The target was a PemK family transcriptional regulator, with this sequence: MLRGEVWWAEMPLPAGRRPVLLLSRNSAYKVRTSVTVALITRTVRGIPVEVPLGRDDAMPENCVVNLDNILTIPRSKLIERITELSPSKMGAVAKAVIFALDLEI

The binder was an antibody Fv, and its variants began from this design: VH: EVQLVQSGAEVKKPGASVKVSCKASGYTFTSYAMHWVRQAPGQGLEWIGGIFPKKGTAKYRQKFQGRVTMTADTSTSTVYMELSSLRSEDTAVYYCARDNMDETDDYSATGFGVWGQGTLVTVSS VL: DVQVTQSPSSLSASVGDRVTITCRSSQSLRLFSGGNALSWYLHKPGKAPQLLIYEASNRASGVPDRFSGSGSGTDFTLTISSLQPEDFATYYCMQSYRFPDTFGQGTKVEIK

The predicted pose of the binder on its target:
Amino acid sequence: MLRGEVWWAEMPLPAGRRPVLLLSRNSAYKVRTSVTVALITRTVRGIPVEVPLGRDDAMPENCVVNLDNILTIPRSKLIERITELSPSKMGAVAKAVIFALDLEI
Amino acid sequence: EVQLVQSGAEVKKPGASVKVSCKASGYTFTSYAMHWVRQAPGQGLEWIGGIFPKKGTAKYRQKFQGRVTMTADTSTSTVYMELSSLRSEDTAVYYCARDNMDETDDYSATGFGVWGQGTLVTVSS
Amino acid sequence: DVQVTQSPSSLSASVGDRVTITCRSSQSLRLFSGGNALSWYLHKPGKAPQLLIYEASNRASGVPDRFSGSGSGTDFTLTISSLQPEDFATYYCMQSYRFPDTFGQGTKVEIK
């Protein structure tokens, strides 16, 4: 498990089985029982907290990472790796996190 | 009407290169990936790779990595596939096919719904 | 890579027969949208492949209703309810869940 990987996760209802983007720093996956993730959804609102993903990211369908939907979940809820996002795409994710959380950098 | 029109048949010698074109019409060229699929005589269909014209990025099957280059020219709505270091086993009909998935739409279907007519590439001594 | 395997490799049938072709994937093709990233194609010599079924069960535009697809996850079926003379062809399944996109080896349907 590394930051920037997309995994199937068993999410609480009503979401159920959903893809999530791993956001925790890489060192956390070795020692932490919980990980921070962003939810991936099909609903597109066209807002700055959304990062689109598709076949060019090796996703099986069009979707978005929504950085307004950041969660901490048990590591044991991660089922299967789907893909790993490029550095360029993770740059877009970082910008969306900065916007979503109103960070000063 | 959505159409994909490919360049004509090619005869090549081993070690040469071939560049096949696929001109698209009737849709927004940059909204859909374009794939290349071949069929050698007596064989099944084989996916070679795909290109995403908006970004110009491509994905290739590993066995072709280093020998294939896919490019897109958005001004002419044309995709190109160049295969180098040709071998006799590269003799095949080469098809372009459009991915059904619209990169700009949150709903899209899977599969390849529109195909070019095919281009025969013959590699012989 | 995701492997898809068809069965049978070939079959002979008469006009009017029900034909069933199976496709098995080495891993689940299920989308979180509820669909499956599996499609079926018809291919005749000298012609381009033709999409028959997308997302495992949806008929493509212009495809006769004698063609149907079913299955989910790893196991998929194409059914031709009443075989017609124009259905003599090779049929392929394809997964598009993960690159590289992969085709089954094909099922040649021959008329008896």

The site on the target combined helix residues Arg55, Asp56 and Lys89; strand residues Trp8, Pro19, Ile40, Thr41, Cys63 and Glu80; and loop residues Arg42, Val44, Pro60, Glu61 and Asn62. Residues were numbered sequentially along each chain, without an antibody scheme. All structures and binding outcomes were predictions, with no experimental measurements behind them. Each round edited the current lead, at first the starting design, which had no reliable placement on the target.

In round 1, the predicted affinity of the light L31H variant came out behind that of the current lead. The edit replaced a hydrophobic leucine in CDR-L1 with a more polar ring. Neither version docked convincingly, so no contact could explain the loss.

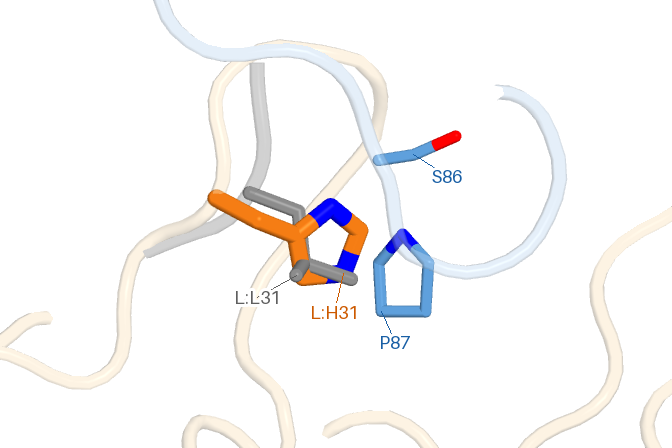
Light L31H is shown near target Ser86 and Pro87, with the old binder laid onto the new pose, the old side chain gray, the new one orange and target residues blue. In every panel, a dashed line is a polar contact in that particular model; the text follows the consensus of the predictions, so the two can differ.

In round 2, the computed effect of light F99E on binding was a reduction. An aromatic ring in CDR-L3 gave way to a carboxylate, which is costly to bury, but the binding geometry remained too uncertain to confirm that cause.

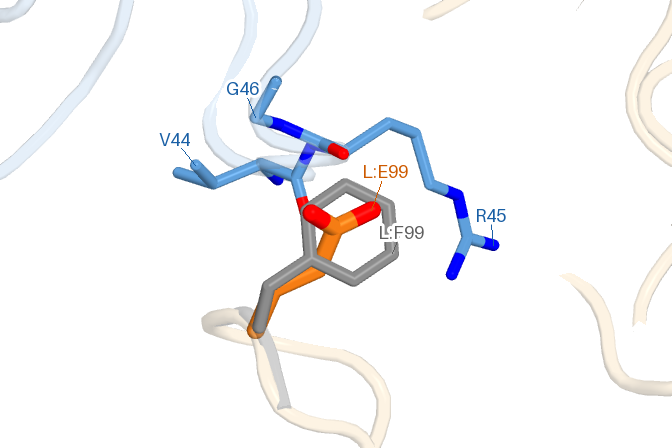
Light F99E is shown near target Val44, Arg45 and Gly46, with the old binder overlaid on the new pose.

Given light R98M in round 3, the model expected diminished binding. Methionine kept a long side chain in CDR-L3 but removed the positive charge. With no dependable pose, that charge could not be assigned a partner.

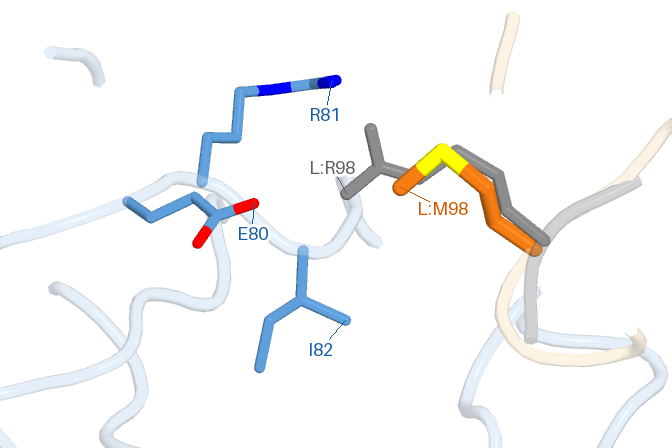
Light R98M is shown beside target Glu80, Arg81 and Ile82.

As a variant of the current lead, heavy F52E in round 4 was predicted to be a weaker binder. It exchanged a broad nonpolar surface in CDR-H2 for a negative charge, and the interface stayed unresolved.

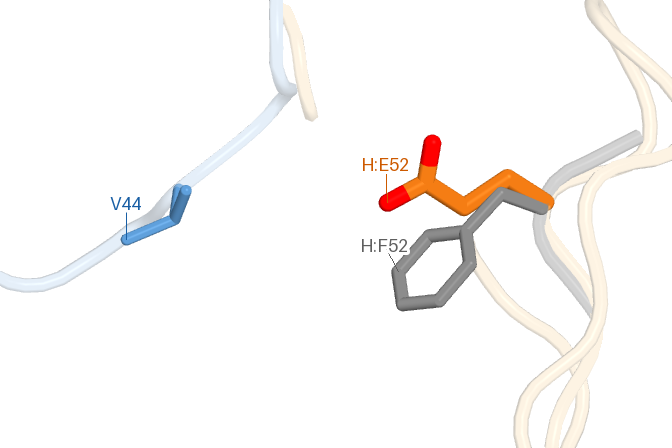
Heavy F52E is shown near target Val44, with the old binder overlaid on the new pose.

In round 5, the binder with heavy F52W and heavy Y107E was expected to bind less avidly than the current lead. One edit enlarged the CDR-H2 ring, and the other replaced a CDR-H3 ring with an acid. Their effects could not be separated, and no trustworthy contacts emerged.

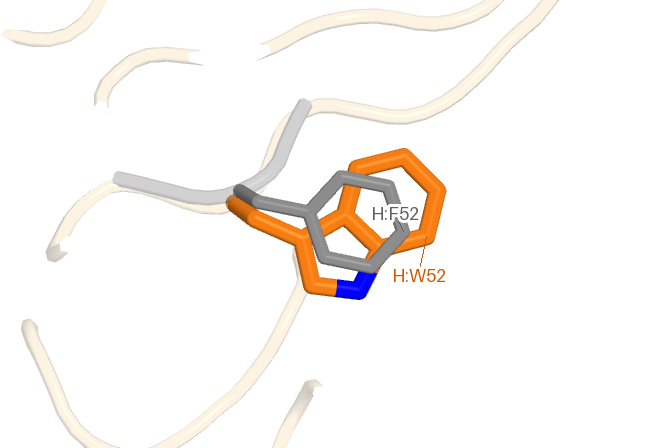
Heavy F52W is shown with the old binder overlaid on the new pose and no target residue close enough to draw.

In round 6, light S96Y trailed the current lead in predicted affinity. Tyrosine added considerable bulk to CDR-L3, though without a settled pose, crowding was only a possible explanation.

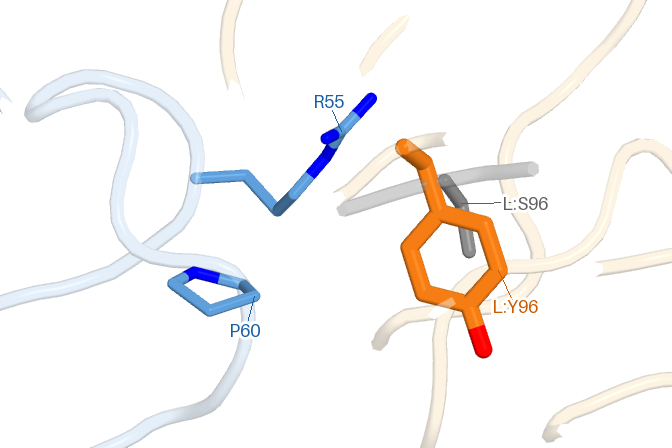
Light S96Y is shown beside target Arg55 and Pro60.

In round 7, the modelled effect of heavy Y107H with light F32K was a reduction in binding. CDR-H3 received a smaller ring, while CDR-L1 traded a ring for a flexible, positive side chain. Placement was again uncertain, and neither edit could be blamed alone. The starting design remained the current lead.

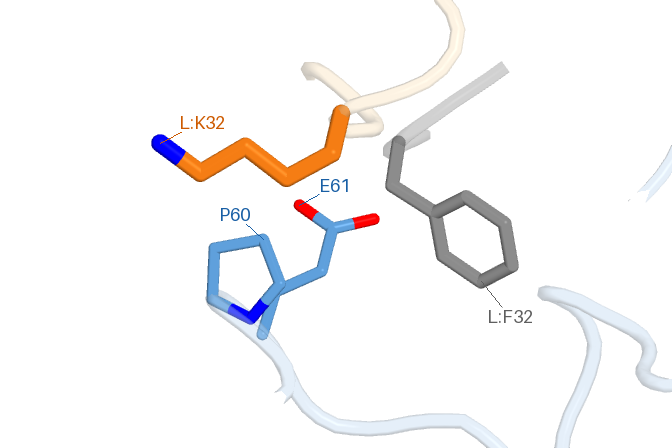
Light F32K is shown near target Pro60 and Glu61, with the old binder overlaid on the new pose.

Given heavy D106N in round 8, the model expected greatly improved binding. The binder now took a well-defined pose. In CDR-H3, heavy Asn106 hydrogen-bonded through its backbone to target Arg42, also bonded to that residue's backbone, and rested against target Val44, Asn62 and Cys63.

Asparagine is about the size of aspartate, but it is neutral and its side chain can donate hydrogen bonds. It plausibly suited a patch of backbone and uncharged side chains where an acid would have shed water for little return. The edit was carried forward.

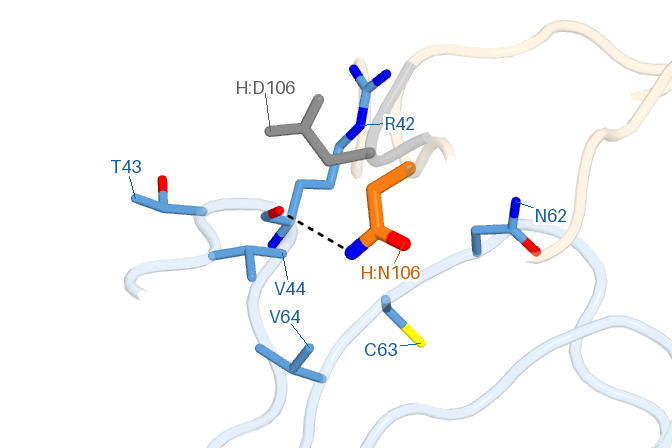
Heavy D106N is shown among target Arg42, Val44, Asn62 and Cys63.

As a variant of the current lead, light Q27H in round 9 was predicted to be a stronger binder. In CDR-L1, glutamine had only grazed target Glu80, whereas histidine lay against it and formed a hydrogen bond. The rigid ring may have presented a donor to the acid more steadily. Light Arg98 lost a hydrogen bond to the backbone of target Arg81, apparently an affordable cost, and the edit was kept.

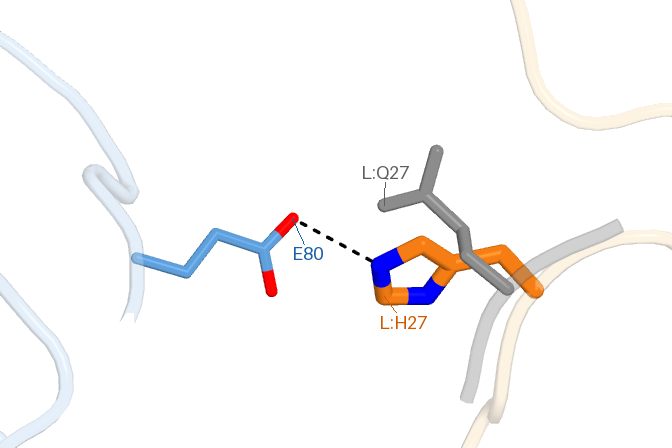
Light Q27H is shown beside target Glu80.

In round 10, the binder with light F99L was expected to bind far less avidly than the current lead. The CDR-L3 phenylalanine had covered target Arg55 and Ala58, but leucine reached only Arg55. Light Phe32 also lost its packing against target Ile40 and Thr41, while heavy Glu103 no longer sat near the like charge of target Asp56. Hydrophobicity alone seemed insufficient: the flat ring may have helped seat the wider interface. Phenylalanine stayed.

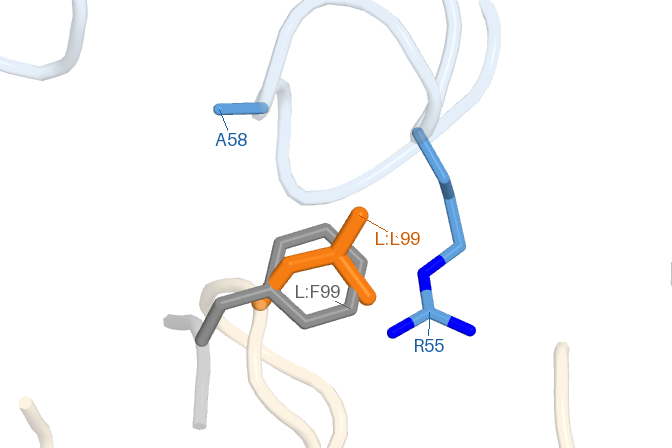
Light F99L is shown beside target Arg55 and Ala58.

In round 11, the predicted affinity of the variant with heavy F52H and heavy N106L came out far behind that of the current lead. Heavy Phe52 had leaned on target Arg55 and Asp56, whereas histidine found no lasting contact. Heavy Leu106 still touched target Asn62, but lacked asparagine's hydrogen bonds to target Arg42 and its contact with target Val44. Lost aromatic packing, lost polar bonding or both could have been responsible, and neither edit was kept.

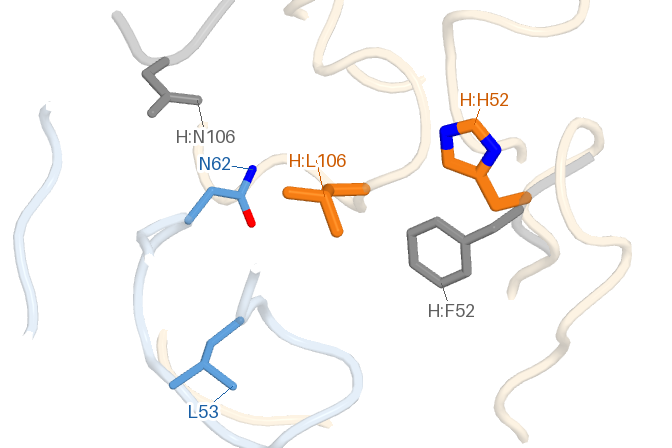
Heavy N106L and heavy F52H are shown with target Leu53 and Asn62, with the old binder overlaid on the new pose.

In round 12, the computed effect of heavy N106T with heavy Y107Q was an improvement in binding. Heavy Thr106 kept the hydrogen bond to the backbone of target Arg42 and the packing against target Val44 and Asn62. It also touched target Cys63, though the bond from its own backbone was gone. Heavy Gln107 hydrogen-bonded to target Arg42, where tyrosine had only packed. Elsewhere, light Phe99 lost contact with target Ala58, suggesting that this contact alone had not decided round 10.

Neutral polar side chains appeared to suit this target loop, although neither edit could be credited separately. Both entered the current lead.

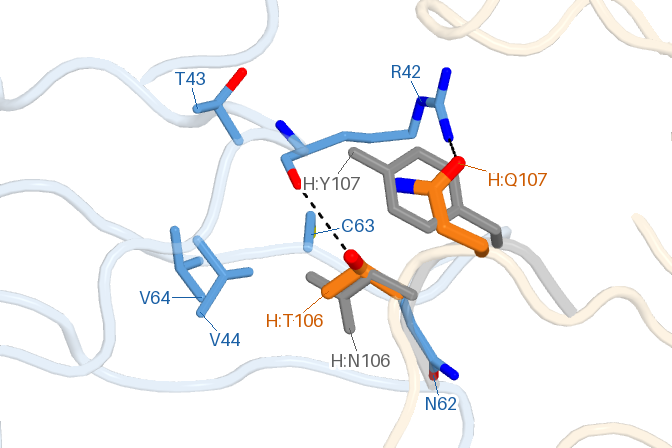
Heavy N106T and heavy Y107Q are shown among target Arg42, Val44, Asn62 and Cys63.

Given heavy Q107E in round 13, the model expected diminished binding. An acid beside target Arg42 might have formed a salt bridge, yet glutamate scarcely reached it and glutamine's hydrogen bond disappeared. New packing between heavy Met101 and target Glu61 did not make up the difference. The already acidic CDR-H3 may have tolerated another negative charge poorly, and glutamine was retained.

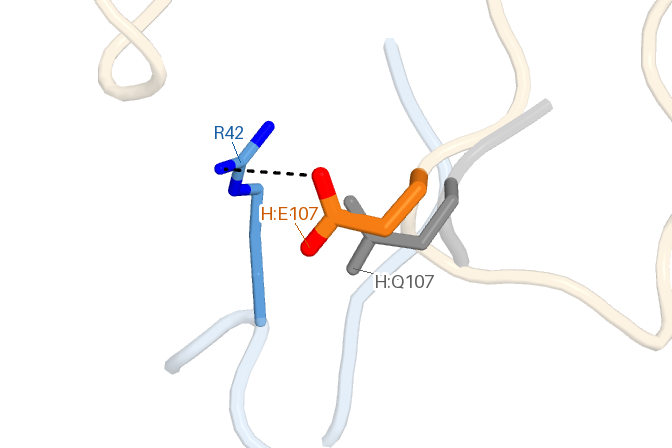
Heavy Q107E is shown beside target Arg42.

As a variant of the current lead, heavy K59E in round 14 was predicted to be a much weaker binder. The CDR-H2 lysine had lain against target Asp56, while glutamate held no stable contact, probably because the two acids repelled each other. Heavy Lys55 gained packing against target Asp56, but hydrogen bonds were lost from light His27 to target Glu80 and from the backbone of light Ser96 to target Arg55. The disturbance thus seemed to reach both chains, and the edit was dropped.

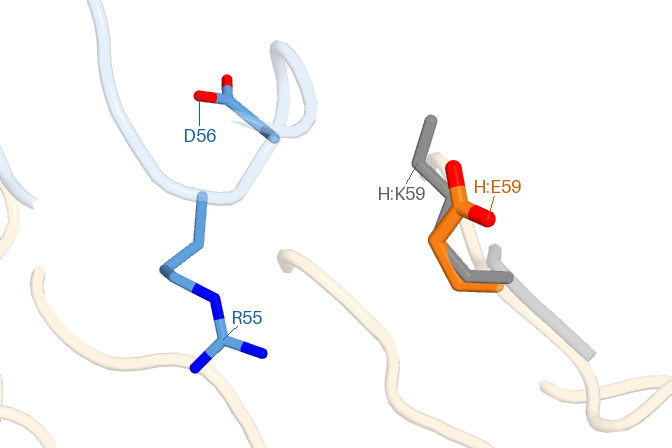
Heavy K59E is shown beside target Arg55 and Asp56.

The best design overall was the one from round 12, which differed from the start by heavy D106T, heavy Y107Q and light Q27H. It had a confidently modelled interface and was predicted to bind far better than the starting design. Its sequence was: VH: EVQLVQSGAEVKKPGASVKVSCKASGYTFTSYAMHWVRQAPGQGLEWIGGIFPKKGTAKYRQKFQGRVTMTADTSTSTVYMELSSLRSEDTAVYYCARDNMDETDTQSATGFGVWGQGTLVTVSS VL: DVQVTQSPSSLSASVGDRVTITCRSSHSLRLFSGGNALSWYLHKPGKAPQLLIYEASNRASGVPDRFSGSGSGTDFTLTISSLQPEDFATYYCMQSYRFPDTFGQGTKVEIK

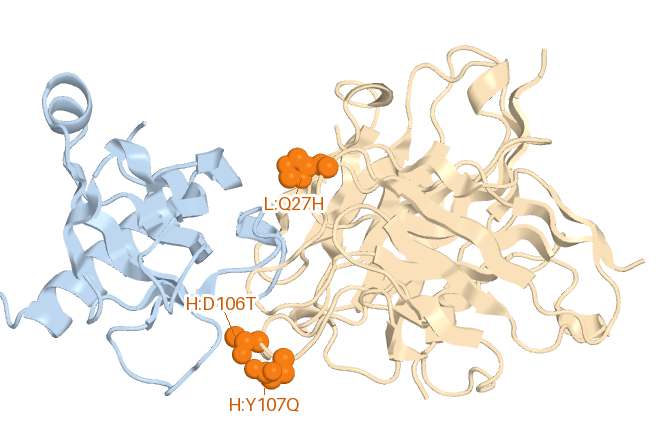
The whole final complex is shown with the target pale blue, the binder pale orange and the side chains that differ from the start as orange spheres.

Around target Arg42, Val44 and Asn62, the predictions favored neutral hydrogen-bonding side chains: asparagine or threonine at heavy 106 and, alongside threonine, glutamine at heavy 107. At target Arg55 and Asp56, they favored phenylalanine at light 99 and heavy 52, and lysine at heavy 59. Salt bridges from light Asp101 to target Arg55 and from heavy Lys55 to target Asp56 completed that patch, though neither was tested by an edit. Target Glu80 was best met by a hydrogen bond from light His27 and a salt bridge from light Arg98. Light Leu31 supplied packing against target Pro60 and Glu61, and light Phe32 spread across a surface that included target Trp8, Pro19 and Ile40.

The predictions disfavored acids at heavy 59, 106 and 107, even with a target arginine near the last two, and the loss of the ring at light 99. Less firmly, because the evidence came from paired edits or uncertain poses, they also disfavored leucine at heavy 106, tyrosine at light 96, and the replacements tried at heavy 52 and light 31, 32 and 98.